The binder covers a mixed surface on an HTH (helix-turn-helix) domain-containing protein from Chloroflexota: the charged end of a helix, a short strand, and loops bearing leucine, aromatic and arginine side chains. The structures are generated by a model, and the effects on binding are predicted from them, not measured.

Target: MFGNKQRKQERLQEIAEVLQQHEAISQAALARQLQMNRATLHKDLADLEKAGILLAEDDAGRLSLFSWRRRR

Starting binder: GKLIIRIRPSSPSGESDAELREIARDLSRALRSMIRRQAARASPKEIGRSARSIVDRFARENDVDLEVTIRFAQ

Predicted structure:
């Protein structure tokens, strides 16, 4: 099956955009919002990190984008 | 075998910015979570390359001096 790279990149971008909209979101809620099954989401999250987009995880296991605030 | 990552300030003086130590701690926590998430689908070598790349880019973009140690332990 050819041509999947473009669709995967679009999906990964959509996932990152949803993560930007939340301070913290569970993987279940993220999958529900994206209308994805959890196994596919889990794989895509790993692909996001492979592409250099680091995730943060709180004590409850909720996800956010890793960020650094400049302090000047 | 386990993949072990440690991140710390590169300062050789023994004095380091508390902020830089906090960044290193937070980045280490995030990378350990990434390692757990990727363990079932990537080799330790692939995971280590990704972690190294992320830290190197972070250090460059934020102009911070970080030392990364990545080891595969039995």
């Amino acid at each position: 099956m050819f041509g999947n790279k473009q669709r995967k990149q679009e999906r990964l971008q959509e996932i990152a955009e949803v993560l930007q909209q939340h301070e913290a979101i569970s993987q279940a809620a993220l999958a529900r919002q994206l209308q994805m099954n959890r196994a596919t989401l889990h794989k895509d999250l790993a692909d996001l990190e492979k592409a250099g987009i680091l995730l943060a995880e709180d004590d409850a296991g909720r996800l956010s984008l890793f960020s650094w605030r400049r302090r000047r | 075998g386990k993949l072990i990552i440690r991140i710390r300030p590169s300062s050789p003086s023994g004095e380091s910015d508390a902020e830089l130590r906090e960044i290193a701690r937070d980045l280490s926590r995030a990378l350990r979570s990434m390692i757990r998430r990727q363990a079932a689908r990537a080799s330790p070598k692939e995971i280590g390359r990704s972690a190294r790349s992320i830290v190197d880019r972070f250090a460059r973009e934020n102009d911070v001096d970080l030392e990364v140690t990545i080891r595969f332990a039995q």

This 74-residue minibinder meets the target mainly through its second and third helices. Each round edits the baseline, the best design so far. Edits come in pairs, so their individual effects are usually uncertain.

Round 1 tries I54->T + N62->E. In the binder's third helix, I54 rests on target L54 and N62 on target W68. The variant is predicted to engage the target less strongly than the baseline. T54 still meets the leucine, but E62 leaves W68 and only grazes target S67, while binder Q38 shifts from target A46 to K50. Both a more polar neighbour for the leucine and poorer cover for the tryptophan may cost something.

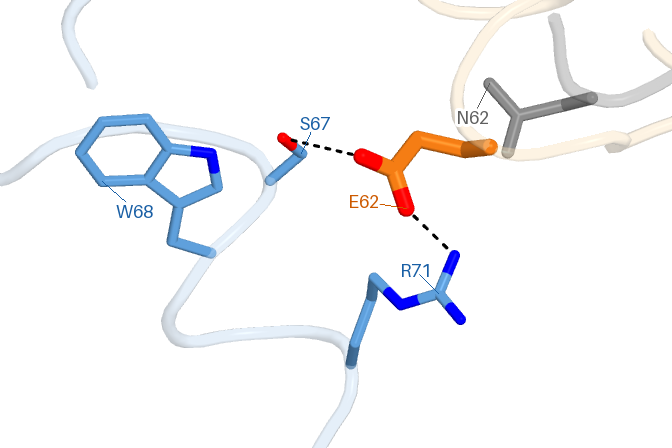
N62->E near target S67, W68 and R71, with the old side chain gray, the new one orange and target residues blue. Only one of the repeated predictions is pictured each time, with dashes for its possible hydrogen bonds; only those that persist from model to model count as bonds in the text.

Round 2 tries A30->D + I54->K. Both original residues touch target L54, and A30, in the second helix, also touches target F66. Swapping them in is expected to leave a much weaker binder. The model cannot place it reliably, probably because charged groups give up water against a greasy patch and get little in return.

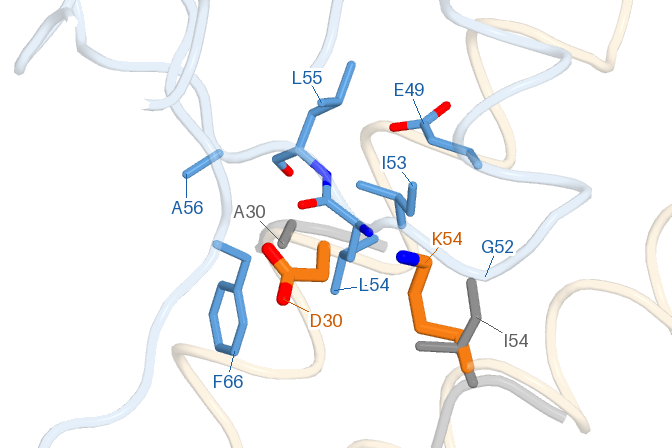
A30->D + I54->K, laid onto the earlier design's pose, around target L54 and F66.

Round 3 tries S13->E + Q38->L. Binder S13, in the first helix, has no lasting contact, while Q38 lies against target A46 and hydrogen-bonds to its backbone. Compared with the baseline, the pair is predicted to enhance affinity, and it carries forward. E13 stays clear of the target, but L38 spans target A46 and K50, plausibly suiting the alanine's methyl group and the lysine's hydrocarbon stem. Binder E19 also gains a salt bridge to target R70, and binder S50 a hydrogen bond to the backbone of target E49.

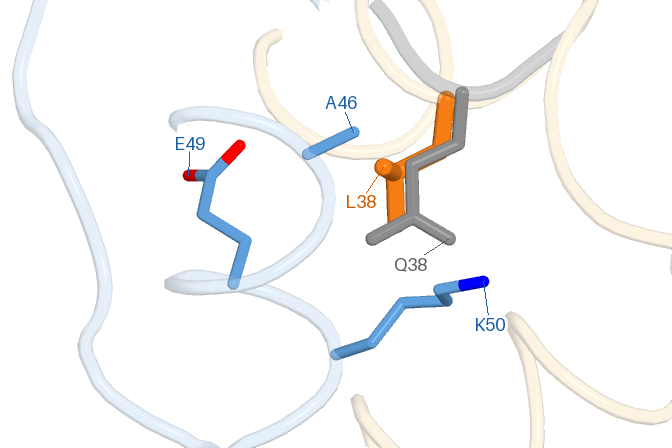
Q38->L beside target A46, E49 and K50.

Round 4 tries E22->K + A30->V. Binder E22 makes no regular contact, whereas A30 sits on target L54 and F66. In the model, this variant behaves as a badly compromised binder. K22 finds no partner. V30 adds target L55 to its contacts, but binder L27 loses target F66, and binder L31 and M34 lose target L54. The branched valine may prop the helix away from the surface.

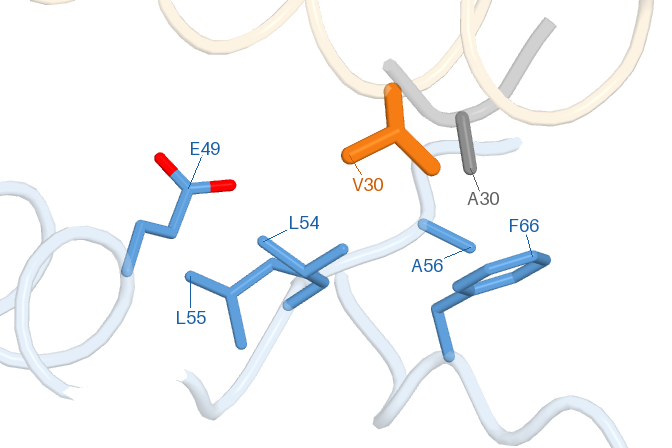
A30->V among target L54, L55 and F66.

Round 5 tries I23->V + S33->R, both in the second helix. I23 rests on target W68, and S33 just brushes target E57. The variant is predicted to engage the target more strongly and becomes the baseline. V23 now meets both F66 and W68, and R33 lies along E57. A snugger fit against the rings may help, as may a long, positive side chain beside the glutamate.

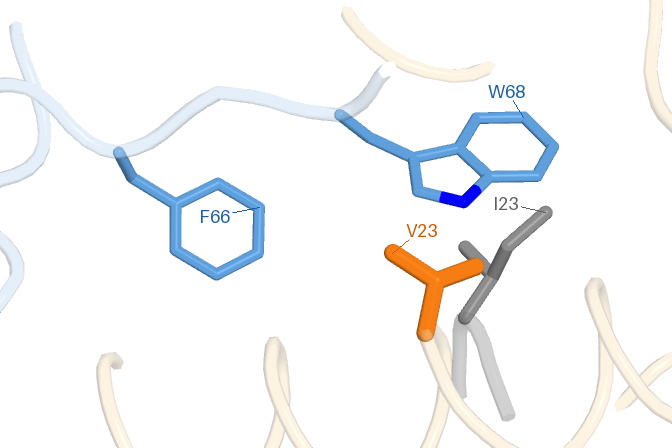
I23->V next to target F66 and W68.

Round 6 tries R33->Q + E46->D. Binder R33 lies against target E57, and binder E46, in the third helix, forms a salt bridge with target K50. These swaps are expected to leave a roughly equal binder, so the baseline stays. Q33 keeps touching E57 and hydrogen-bonds to its backbone, while the shorter D46 loses the lysine. Neither the charge at 33 nor that salt bridge seems essential.

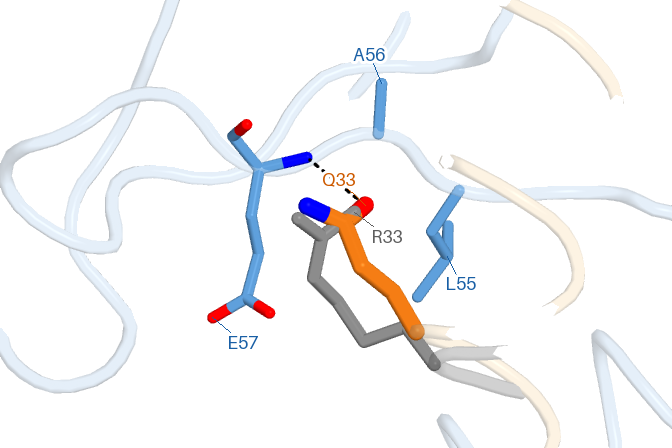
R33->Q alongside target L55, A56 and E57.

Round 7 tries L31->E + E46->L. Binder L31 touches target L54, and binder E46 pairs with target K50. Relative to the baseline, the edits are predicted to reduce affinity sharply. No dependable bound arrangement emerges. Since losing the salt bridge is tolerated in round 6, the likelier cause is placing a charge against the target's leucine.

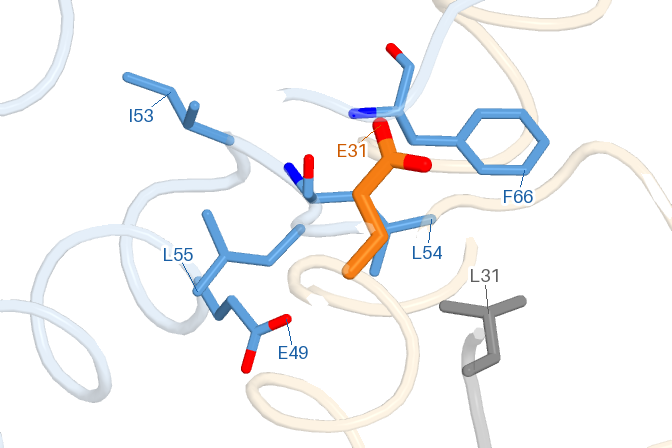
L31->E, laid onto the earlier design's pose, near target L54 and F66.

Round 8 tries A30->G + L38->M. Binder A30 contacts target L54 and F66, and binder L38 contacts target A46 and K50. The variant is modelled as a severely compromised binder. Its position on the target is uncertain. Glycine removes a packing methyl group and tends to loosen helices, though the more flexible methionine could share the blame.

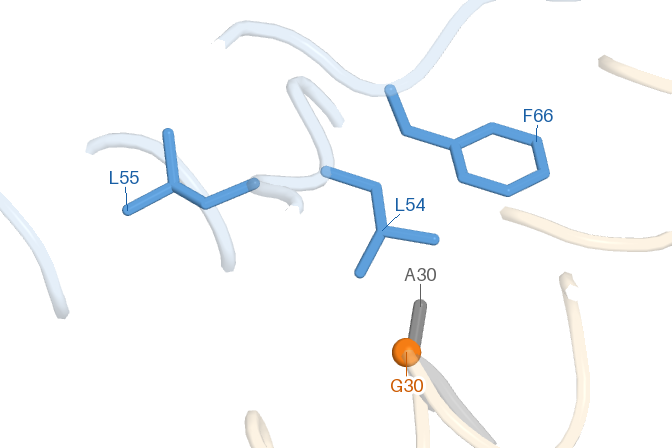
A30->G facing target L54, L55 and F66.

Round 9 tries R37->L + R57->N. Binder R37, in the second helix, forms salt bridges with target E49 and E57 and rests on target L55. Binder R57, in the third, hydrogen-bonds to the backbone of target G52. The variant is predicted to engage less strongly than the baseline. L37 only skims E49, and N57 loses its hold. Binder R33 picks up E49, but apparently cannot make up for the missing arginines.

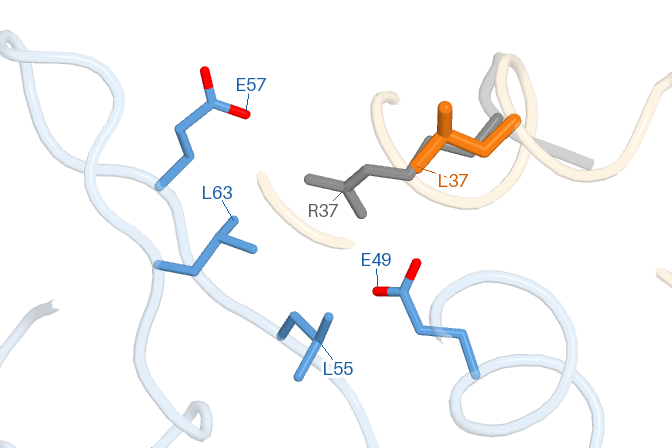
R37->L near target E49, L55 and E57.

Round 10 tries R6->N + S50->L. Binder R6, in the first strand, has no persistent contact. Binder S50, in the third helix, touches target K50 and hydrogen-bonds to the backbone there and at E49. Swapping these in is expected to give a stronger binder, and both edits are kept. N6 remains off the target, L50 lies against K50 without those hydrogen bonds, and binder R41 moves from target K43 to A46. Covering the lysine's stem seems worth more than the serine's polar contacts.

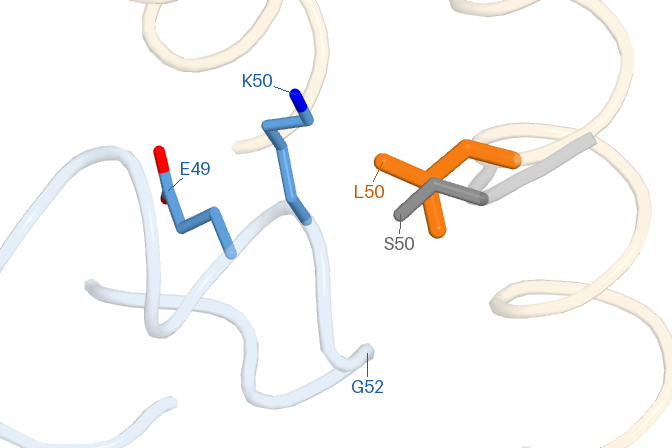
S50->L beside target E49, K50 and G52.

Round 11 tries I7->V + V64->L. Binder I7 has no regular target contact, and V64, in a loop, touches target W68. The pair is predicted to roughly preserve affinity, leaving the baseline in place. V7 stays uninvolved and L64 keeps the tryptophan. Nearby changes may cancel: among them, binder E22 gains a salt bridge to target R71 while binder D17 loses one to target R70.

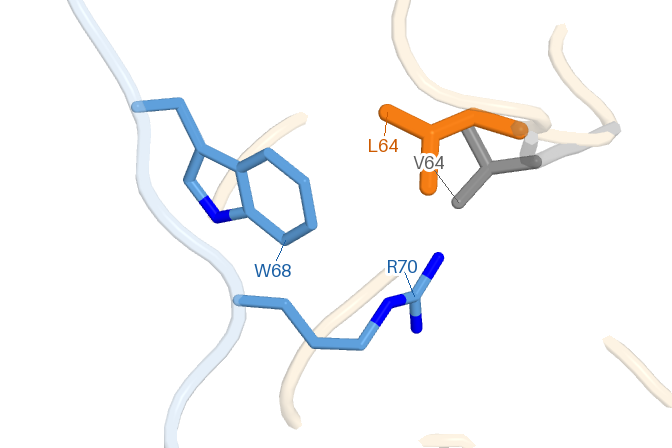
V64->L near target W68 and R70.

Round 12 tries R37->K + N62->M. Binder R37 links target E49 and E57, and binder N62 rests on target W68. In the prediction, the variant behaves as a far poorer binder. K37 scarcely reaches E49, which binder R33 takes up. M62 keeps W68, but binder V64 loses it and binder V23 loses target F66. Arginine's broad, forked tip may span the glutamates in a way lysine cannot, although methionine may also disturb the aromatic patch.

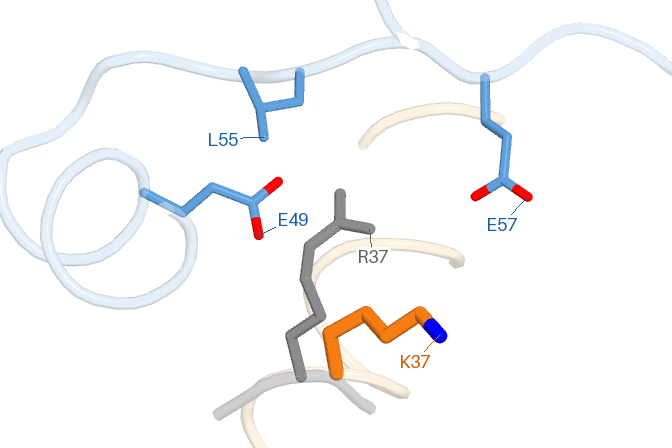
R37->K near target E49, L55 and E57.

Round 13 tries S11->G + A42->M, at binder loop positions with no sustained target contact. The variant is predicted to engage about as strongly as the baseline and is not adopted. G11 touches nothing consistently, while M42 reaches target K50. That contact may add little because binder L38 and L50 already cover the lysine.

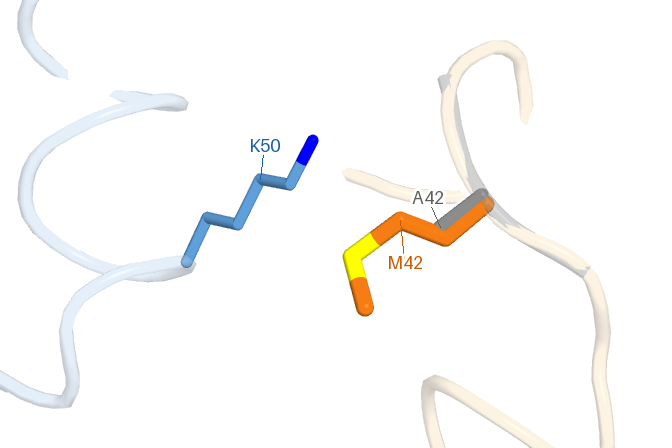
A42->M beside target K50.

Round 14 tries R41->S + R60->E. Binder R41, in a loop, touches target A46, and R60, in the third helix, has no stable partner on the target. Swapping these in is expected to leave a similarly good binder, so the baseline holds. The backbone of S41 hydrogen-bonds to target K50, and E60 stays free. Both arginines appear peripheral.

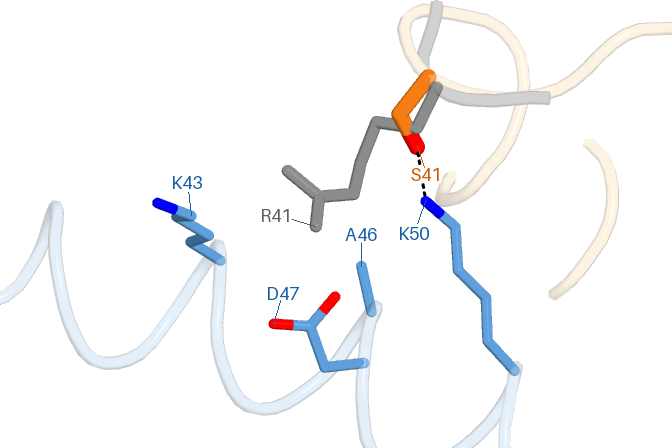
R41->S near target K43, A46, D47 and K50.

Round 15 tries L38->F + L50->E. Both binder leucines lie against target K50, with L38 also on target A46. Against the baseline, the pair is predicted to reduce affinity greatly. The model settles on no trustworthy complex. The ring may be too bulky, or glutamate, despite its complementary charge, may be poor cover for the lysine's stem.

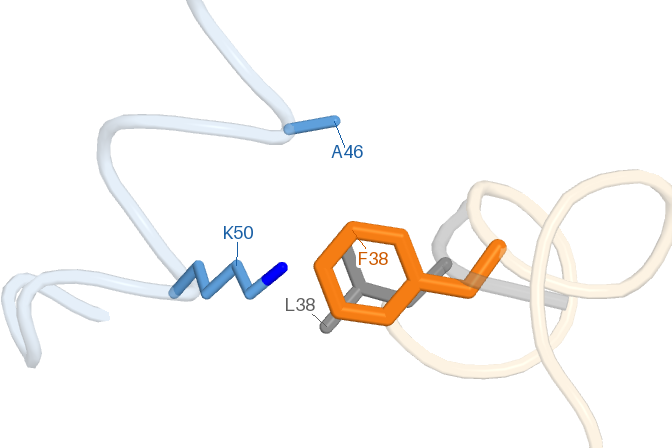
L38->F by target A46 and K50.

Round 16 tries E19->M + F58->L. Binder E19, in the second helix, forms a salt bridge with target R70 and meets both the side chain and backbone of target R71. Binder F58, in the third, rests on target F66 and W68. The variant is modelled as a compromised binder. M19 lets go, and binder D17 also loses R70. L58 still meets both rings, but binder V23 slips off F66. Lost charge pairing and thinner aromatic packing are both plausible causes.

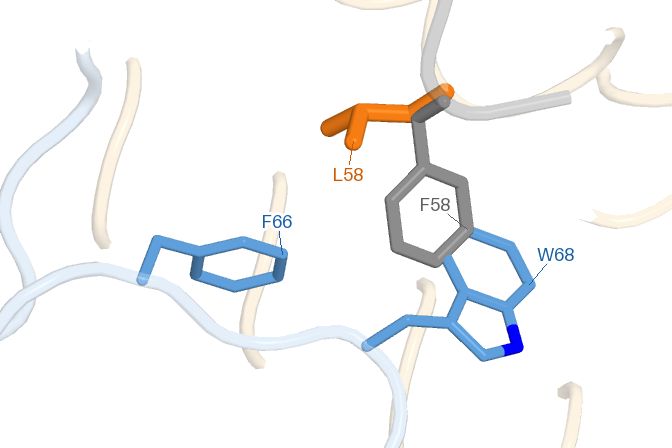
F58->L against target F66 and W68.

Round 17 tries R33->K + A42->M. Binder R33 packs and forms a salt bridge with target E57, while binder A42 has no lasting contact. The variant is predicted to engage about as strongly as the baseline, which stays. K33 keeps both interactions, and M42 again touches target K50 without evident benefit. Lysine seems adequate at position 33.

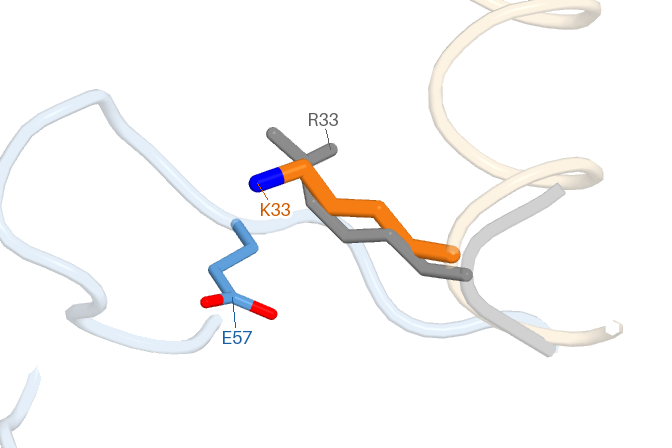
R33->K next to target E57.

The best design carries R6->N + S13->E + I23->V + S33->R + Q38->L + S50->L, and is predicted to bind far better than the start.

Final binder: GKLIINIRPSSPEGESDAELREVARDLSRALRRMIRRLAARASPKEIGRLARSIVDRFARENDVDLEVTIRFAQ

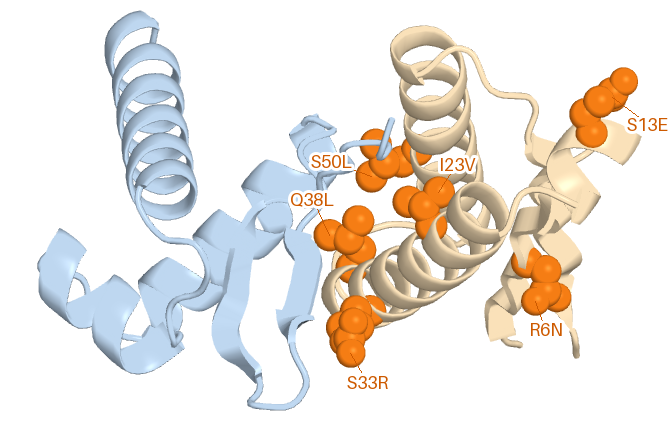
The final complex, with the target pale blue, the binder pale orange and side chains that differ from the start as orange spheres.

The predictions favor a close, nonpolar fit over target L54, F66 and W68, supplied by binder V23, L27, A30, L31, M34, I54, F58 and V64, with N62 also against the tryptophan. Alanine looks best at binder position 30, since every variant with a larger, smaller or charged residue there fares much worse. Target A46 and K50 appear to suit leucine at binder position 38, with another at 50 covering the lysine.

Around that core, the predictions favor binder R37 between target E49 and E57, binder R57 at the backbone of target G52, and acidic binder D17 and E19 facing target R70 and R71. Binder position 33 accepts arginine, lysine or glutamine, and positions 41, 42 and 60 seem forgiving. With the caution that every edit has a companion, the changes to avoid are charges at binder positions 30, 31 and 54, replacing R37 even with lysine, and trading the leucines at 38 and 50 for bulkier or charged side chains.